Scientist: A methionine sits on a strand of our target, at a site that mixes hydrophobic and charged side chains. The target is a Colicin E3-like ribonuclease domain-containing protein from Carbonactinospora thermoautotrophica.

Its sequence, possibly just one domain, is: MVAFGQKGDQARPKRKPKKPQQERVWNCSPGESDVWQDLKPYKRGWKTDGRGNFYQWDYRHNDIEMWEKRGSRLYHVGSVDPENGDLYKGPKHKPMRLPW

The starting nanobody, numbered sequentially along its chain, is: EVQLVESGGGLVQAGDSLRLSCTASGRTSRIHLMAWFRQAPGKEREFVSVIRRKDGSTDYADSVRGRFSISADSAKNTVYLQMNSLKPEDTAVYYCAVIDGDIVRDPYDEEDYDHWGQGTQVTVSS

Predicted starting complex, target first:
């Protein structure tokens, strides 16, 4: 396996992302997102699709963060377009303990 | 519940055209993405084409791009697959599929699709 952990090296992902990704901020509120509105309420502001996935609204980008439950932890799947439901960004957050 | 009924399959000659239809009934208001898959004898089921109802965007497997065209009639909850310049290797059972709900993880992966039609046979003889 090519070492992602060029760690000193180490401080960097393995390869050069040549296209700087512009942070996208959607012009959409939770109430305006049919995608968000159609998810089932869960606990403490989280929502679910009933298939082991859990969702939070991201007020920084006005999109939807998708997490998958595996045992006692949530694993970040990525970000969902609040207007059409596409998983449009990959994972970027470390796993967390269940927040409920 | 959503029910999907395909029609339009049959036996045709190489070079012919055929138009498949898939009509959705039941709880169709949450259907935003409809797709065609196919399964040839002895092979795994494979992606053919997809259409997003909301904006009309489409995509196709490389093997059919330029020959097949997907379209939708939202008034009838129907999606069509126009298949032109058919080849013997297009012989397969063609399935219509939809995702139940708005979240689309991978529109090319059959495991992402919740409801499937019974399939319609397309046979292309040389």
């Amino acid at each position: 396996m090519v070492a992602f952990g060029q760690k000193g090296d180490q401080a960097r992902p393995k390869r050069k992302p040549k296209k700087p990704q512009q942070e996208r901020v959607w012009n959409c509120s939770p109430g305006e997102s049919d995608v968000w509105q159609d998810l089932k309420p869960y606990k403490r502001g989280w929502k679910t699709d009933g298939r082991g996935n859990f969702y939070q609204w991201d007020y920084r980008h006005n999109d939807i963060e998708m997490w998958e439950k595996r045992g006692s932890r949530l694993y970040h799947v990525g970000s969902v377009d609040p207007e059409n439901g596409d998983l449009y960004k990959g994972p970027k957050h470390k796993p967390m303990r269940l927040p409920w | 519940e959503v029910q999907l009924v395909e029609s339009g399959g049959g036996l045709v000659q190489a070079g012919d055209s055929l138009r498949l239809s898939c009509t959705a009934s039941g709880r169709t208001s949450r259907i935003h993405l409809m797709a065609w898959f196919r399964q040839a004898p002895g092979k795994e089921r494979e992606f053919v084409s997809v259409i997003r109802r909301k904006d009309g965007s489409t995509d196709y497997a490389d093997s059919v791009r330029g020959r097949f065209s997907i379209s939708a009639d939202s008034a009838k909850n129907t999606v069509y697959l126009q298949m032109n310049s058919l080849k013997p290797e297009d012989t397969a059972v063609y399935y219509c599929a939809v995702i139940d709900g708005d979240i689309v993880r991978d529109p090319y992966d059959e495991e992402d699709y919740d409801h499937w039609g019974q399939g319609t046979q397309v046979t292309v003889s040389s």

Colleague: All the structures and binding effects here come from computation, and none is an experimental result. The starting design is our incumbent, and it has no reliable placement on the target.

Scientist: The first round changes the binder's CDR2 with Arg52Asn. What happens?

Colleague: Arg52 has no contacts we can trust. The change is predicted to weaken binding, and the nanobody remains unplaced, so there is no structural explanation. Arg52 stays.

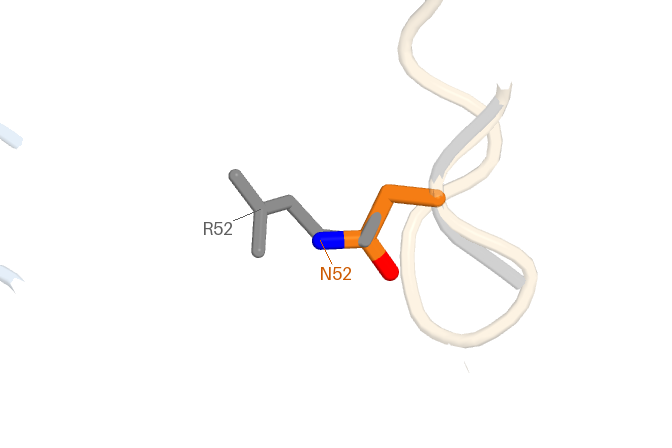
Arg52Asn, with the old side chain gray, the new one orange and no target residue (blue in these close-ups) near enough to draw. These views use one predicted model apiece and draw its polar contacts as dashes; the discussion ignores those that don't recur across predictions.

Scientist: What about Val104Thr, in CDR3?

Colleague: Val104 likewise has no assignable partner. The variant is expected to be a weaker binder. Threonine swaps a methyl for a hydroxyl, but with the pose still uncertain, I can't say why that matters.

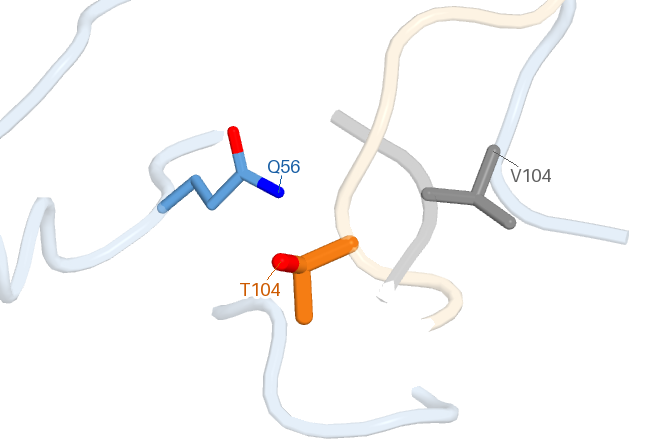
Val104Thr, shown with target Gln56.

Scientist: And Pro107Lys, further along that loop?

Colleague: Pro107 has no known contacts either. This change is predicted to be highly advantageous and gives us a new incumbent. Yet Lys107 makes no lasting contact with the target. Removing proline may free the loop's backbone, or the positive charge may suit an acidic site, but both are guesses.

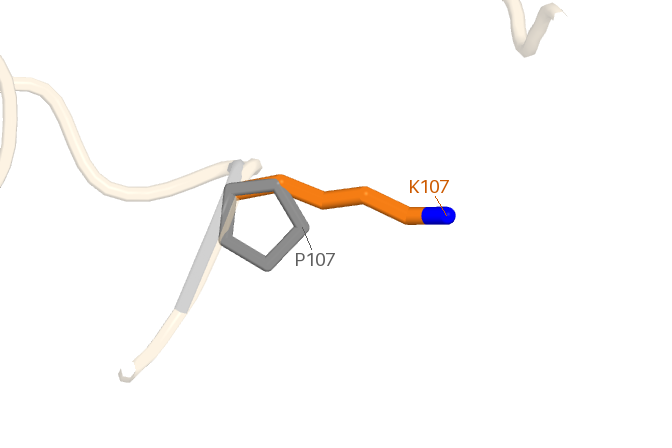
Pro107Lys, with no target residue close enough to be drawn.

Scientist: With Lys107 in place, how does Ile99Leu fare?

Colleague: Ile99, near the start of CDR3, has no consistent hold on the target. Leucine is predicted to strengthen binding and is carried forward. It only grazes target Arg51, but the pose moves: binder Val104 now rests against target Asp86, while binder Arg105 loses a hydrogen bond to target Asn53. Moving the side chain's branch point may alter how the loop sits.

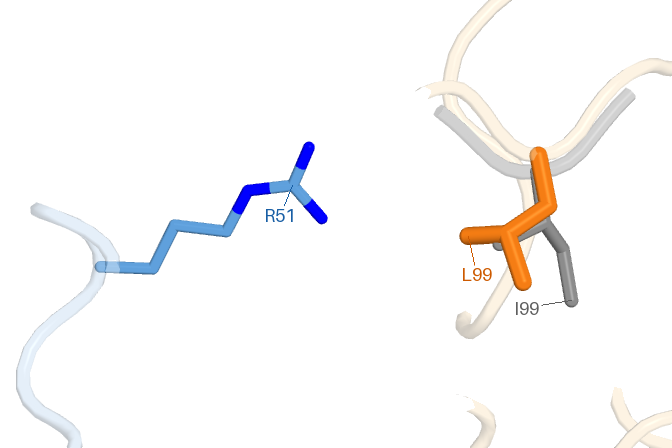
Ile99Leu, shown with target Arg51.

Scientist: What does Val104Tyr do on this incumbent?

Colleague: Val104 forms backbone-to-backbone hydrogen bonds with target Gly85 and Leu87, and lies against Gly85 and Asp86. Tyrosine is predicted to be severely damaging. The nanobody no longer has a dependable pose, perhaps because the ring cannot fit where the two backbones come so close.

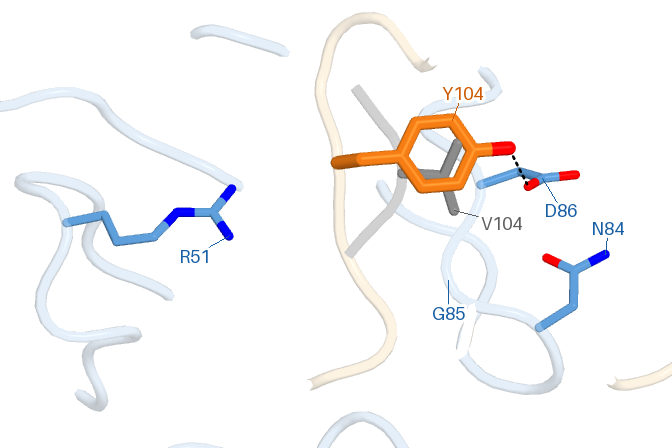
Val104Tyr, shown with target Arg51, Asn84, Gly85 and Asp86.

Scientist: And Val104Ile?

Colleague: That adds one carbon to the same valine beside target Gly85, Asp86 and Leu87. It is expected to be a much weaker binder. The backbone hydrogen bonds survive, but the pose shifts and the packing on Gly85 and Asp86 disappears. Together with tyrosine, this suggests little room for anything larger than valine, which stays.

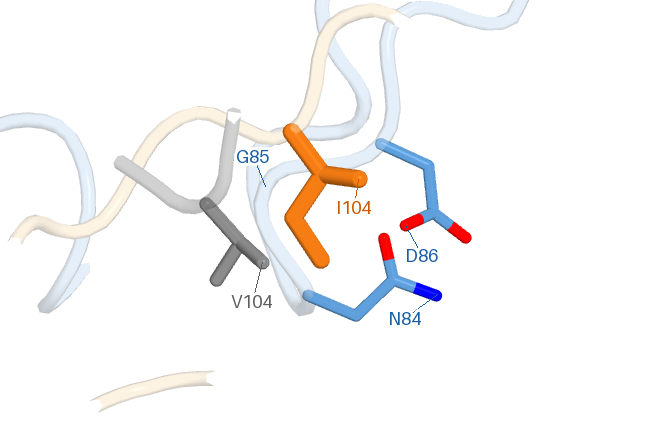
Val104Ile, shown with target Asn84, Gly85 and Asp86.

Scientist: What comes of Leu99Ala?

Colleague: Leu99 only brushes target Arg51. Alanine is predicted to weaken binding greatly. It makes no stable contact, and the binder repositions. Its Ile103 reaches target Val35 and its Arg105 regains target Asn53, but its Asp102 stops packing on target Asp38, and its Val104 loses both the Gly85 hydrogen bond and the Asp86 packing. I infer that leucine's size and shape support the loop, so we keep it.

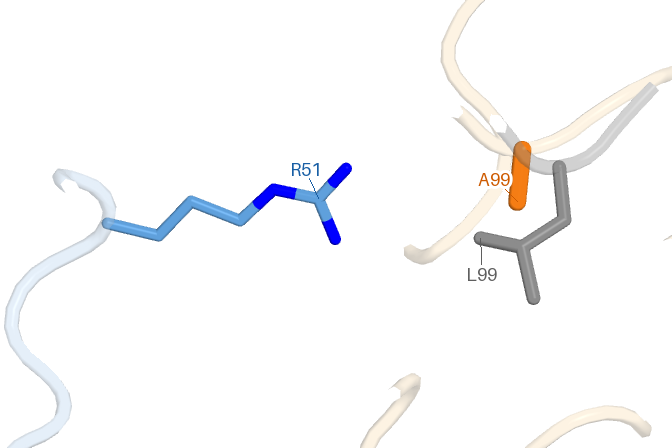
Leu99Ala, shown with target Arg51.

Scientist: The next round brings Asp102Tyr, also in CDR3.

Colleague: Asp102 lies against Val35 and Asp38 on a target helix, which puts like charges close together. The change is predicted to be advantageous, and this design becomes the incumbent. Tyr102 covers target Asp34, Val35 and Asp38, although binder Val104 comes away from target Asp86 as the pose adjusts. A neutral ring probably helps by removing repulsion and burying more of the helix.

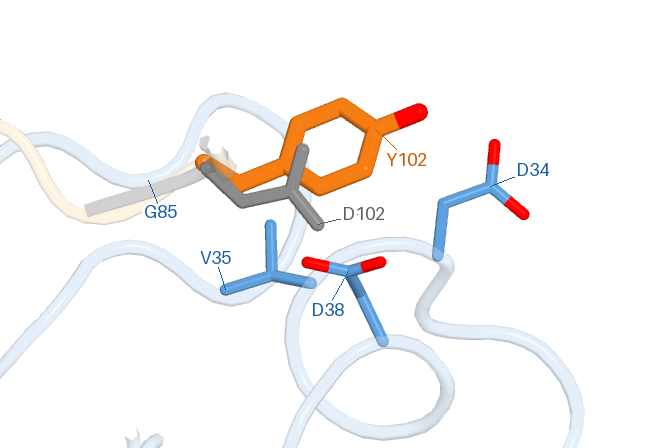
Asp102Tyr, shown with target Asp34, Val35, Asp38 and Gly85.

Scientist: How about Arg105Ala in the same loop?

Colleague: Arg105 leans on the target's strand methionine, Met66, and forms a salt bridge with target Glu68. Alanine is predicted to be very damaging. It just skims target Arg15 and Leu87, and the shifted pose takes binder Ile103 off Met66 and onto Val35. Losing both the charge pair and the long side chain probably explains the cost.

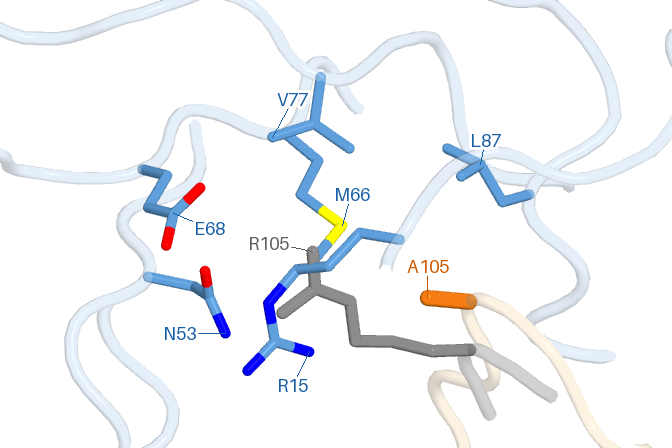
Arg105Ala, shown with target Arg15, Met66, Glu68 and Leu87 among its neighbors.

Scientist: What if the change is Arg105Tyr?

Colleague: We again replace the arginine touching target Met66 and Glu68. This variant is expected to be a weaker binder than the incumbent. In a different pose, the ring settles against target Lys14, Arg15, Val77 and Leu87, while binder Asp100 loses its backbone hydrogen bond to target Arg51. The new packing apparently cannot make up for what is lost.

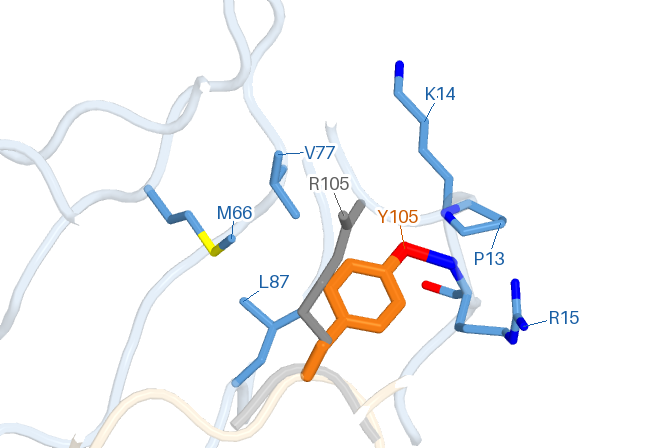
Arg105Tyr, shown with nearby target residues including Lys14, Arg15, Val77 and Leu87.

Scientist: And its CDR3 neighbor, with Ile103Phe?

Colleague: Ile103 nestles among target Leu39, Tyr55, Met66 and Val80, a hydrophobic cluster. Phenylalanine is predicted to weaken binding sharply. It keeps Leu39, Tyr55 and Val80 but trades Met66 for Val35, and the binder moves. Its Arg52 and Arg105 gain packing on target Asp86 and Glu68, respectively, but its Val104 loses the backbone hydrogen bonds to Gly85 and Leu87. The ring seems too bulky to sit there while the backbones stay paired, and Ile103 remains.

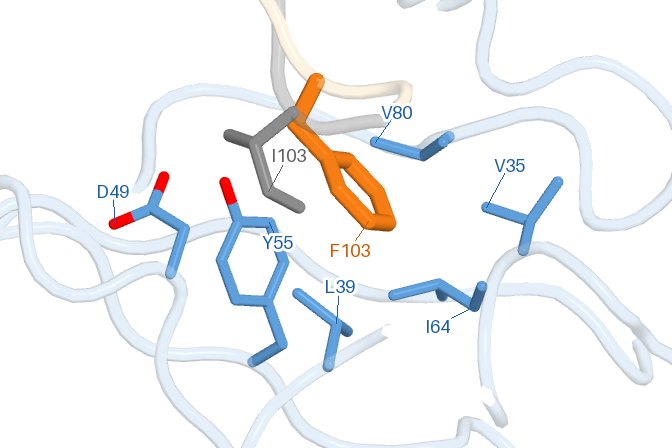
Ile103Phe, shown with nearby target residues including Val35, Leu39, Tyr55 and Val80.

Scientist: Over in CDR1, what follows from Arg30Asn?

Colleague: Arg30 makes a salt bridge with target Asp38. The change is predicted to be damaging. Asn30 hardly reaches Asp38, and new packing between binder Arg105 and target Val77 doesn't compensate. Asparagine is shorter and neutral, so the lost charge pair is the likely cause.

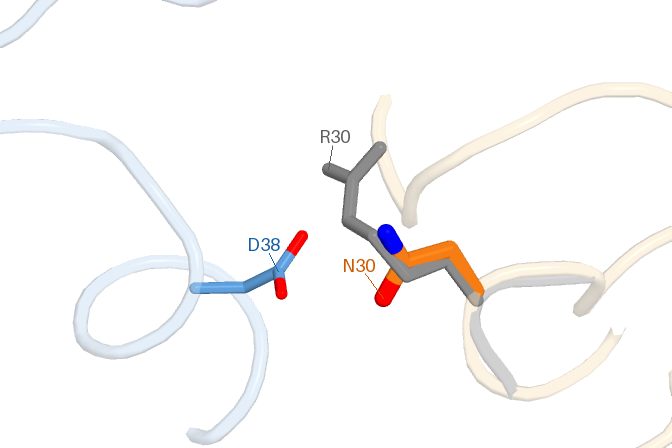
Arg30Asn, shown with target Asp38.

Scientist: What does the round with Tyr102Phe show?

Colleague: Tyr102 spans target Asp34, Val35 and Asp38. Removing its hydroxyl is predicted to be tolerated, with binding about unchanged. Phe102 covers the same residues, and binder Val104 picks up packing on target Gly85. The hydroxyl therefore looks dispensable, but without a clear gain the incumbent keeps tyrosine.

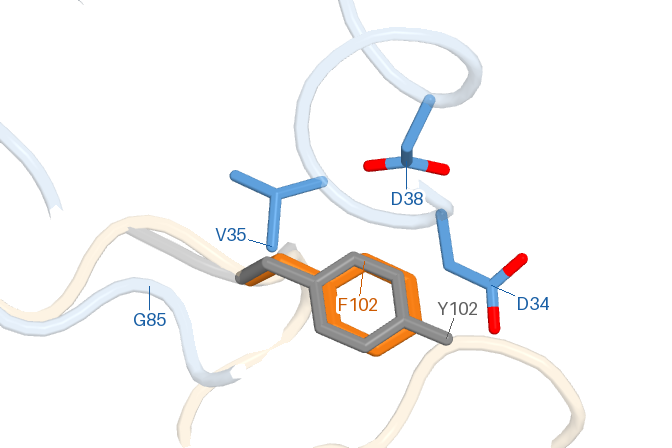
Tyr102Phe, shown with target Asp34, Val35, Asp38 and Gly85.

Scientist: Then Arg105Leu?

Colleague: The starting point is arginine against target Met66, paired with Glu68. Leucine is predicted to weaken binding. With the pose altered, it still contacts Met66 and adds target Leu87, but it cannot form a salt bridge. That suggests hydrophobic contact does only part of arginine's job.

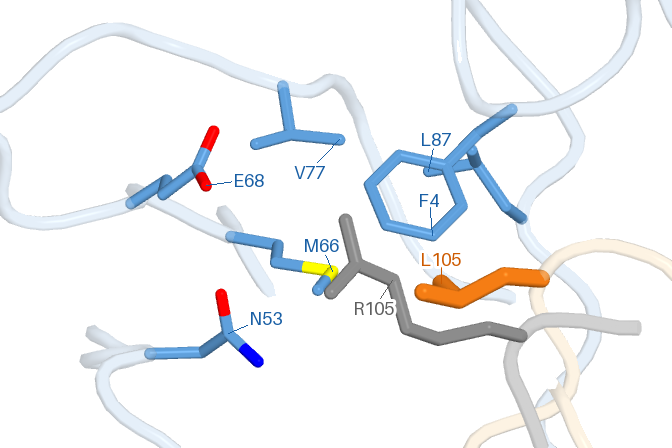
Arg105Leu, shown with nearby target residues including Met66, Glu68 and Leu87.

Scientist: How does Arg105Asn compare?

Colleague: It puts an amide in place of that same partner of target Met66 and Glu68. A weaker binder is expected. The pose moves, and Asn105 only brushes target Val77 and Leu87. Polarity without reach or positive charge seems insufficient, so Arg105 stays.

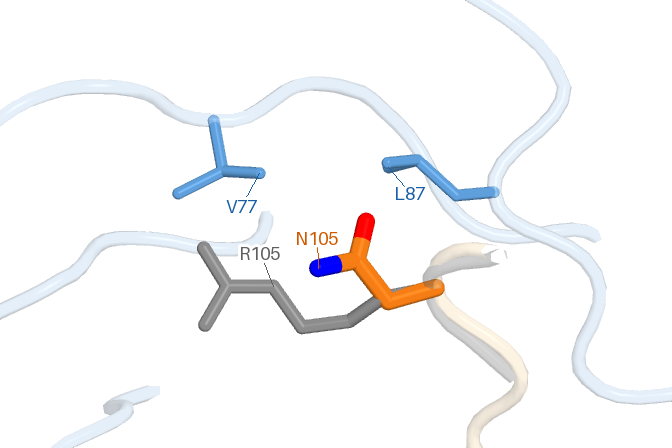
Arg105Asn, shown with target Val77 and Leu87.

Scientist: And Arg30Ile?

Colleague: Arg30 is still paired with target Asp38. Isoleucine is predicted to be damaging, and it finds no lasting partner on the target. As with asparagine, the missing salt bridge probably accounts for the result. The incumbent stands.

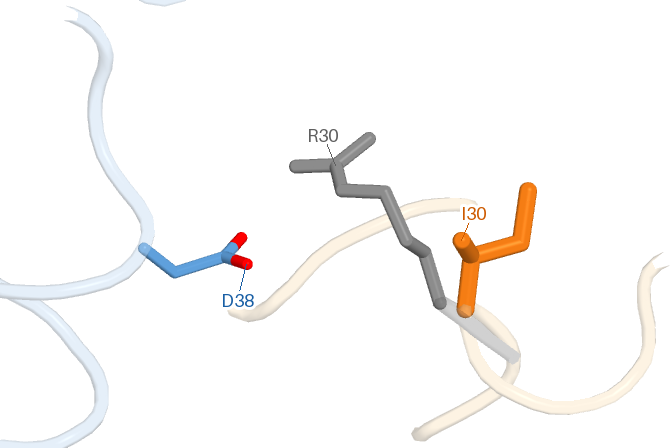
Arg30Ile, shown with target Asp38.

Scientist: Which design comes out best overall?

Colleague: The one combining Pro107Lys, Ile99Leu and Asp102Tyr. It is expected to be a much stronger binder than the start, and its interface is modelled with confidence.

Its sequence is: EVQLVESGGGLVQAGDSLRLSCTASGRTSRIHLMAWFRQAPGKEREFVSVIRRKDGSTDYADSVRGRFSISADSAKNTVYLQMNSLKPEDTAVYYCAVLDGYIVRDKYDEEDYDHWGQGTQVTVSS

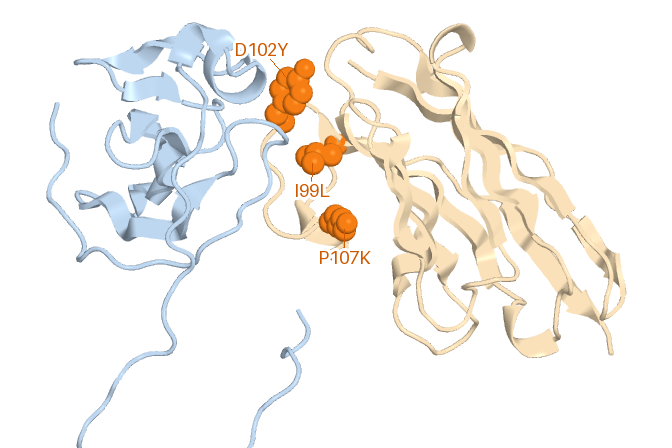
The whole final complex, with the target pale blue, the binder pale orange and the side chains that differ from the start as orange spheres.

Scientist: So what does this target want from a binder?

Colleague: The predictions favor a closely fitted CDR3. Position 102 suits a neutral aromatic ring, tyrosine or phenylalanine, against the target helix. Ile103 fills the cluster of target Leu39, Tyr55, Met66 and Val80. A compact Val104 lets the backbone pair with target Gly85 and Leu87, and Arg105 supplies both packing on target Met66 and a charge for Glu68. Leu99 and Lys107 are favored too, probably through indirect effects.

Around that core, the predictions favor complementary charges, notably binder Arg30 opposite target Asp38. The final model also pairs binder Arg52 with target Asp86, binder Lys54 with target Asp34, and binder Asp114 with target Arg51. Binder His32 and Arg52 hydrogen-bond to the backbone of target Asn84, and the backbone of binder Asp100 bonds to target Arg51. No round isolates those further contacts in the final pose.

The predictions argue against an acid at binder position 102, extra bulk at 103 or 104, a tiny side chain at 99, proline at 107, and neutral replacements for the arginines at 30 and 105.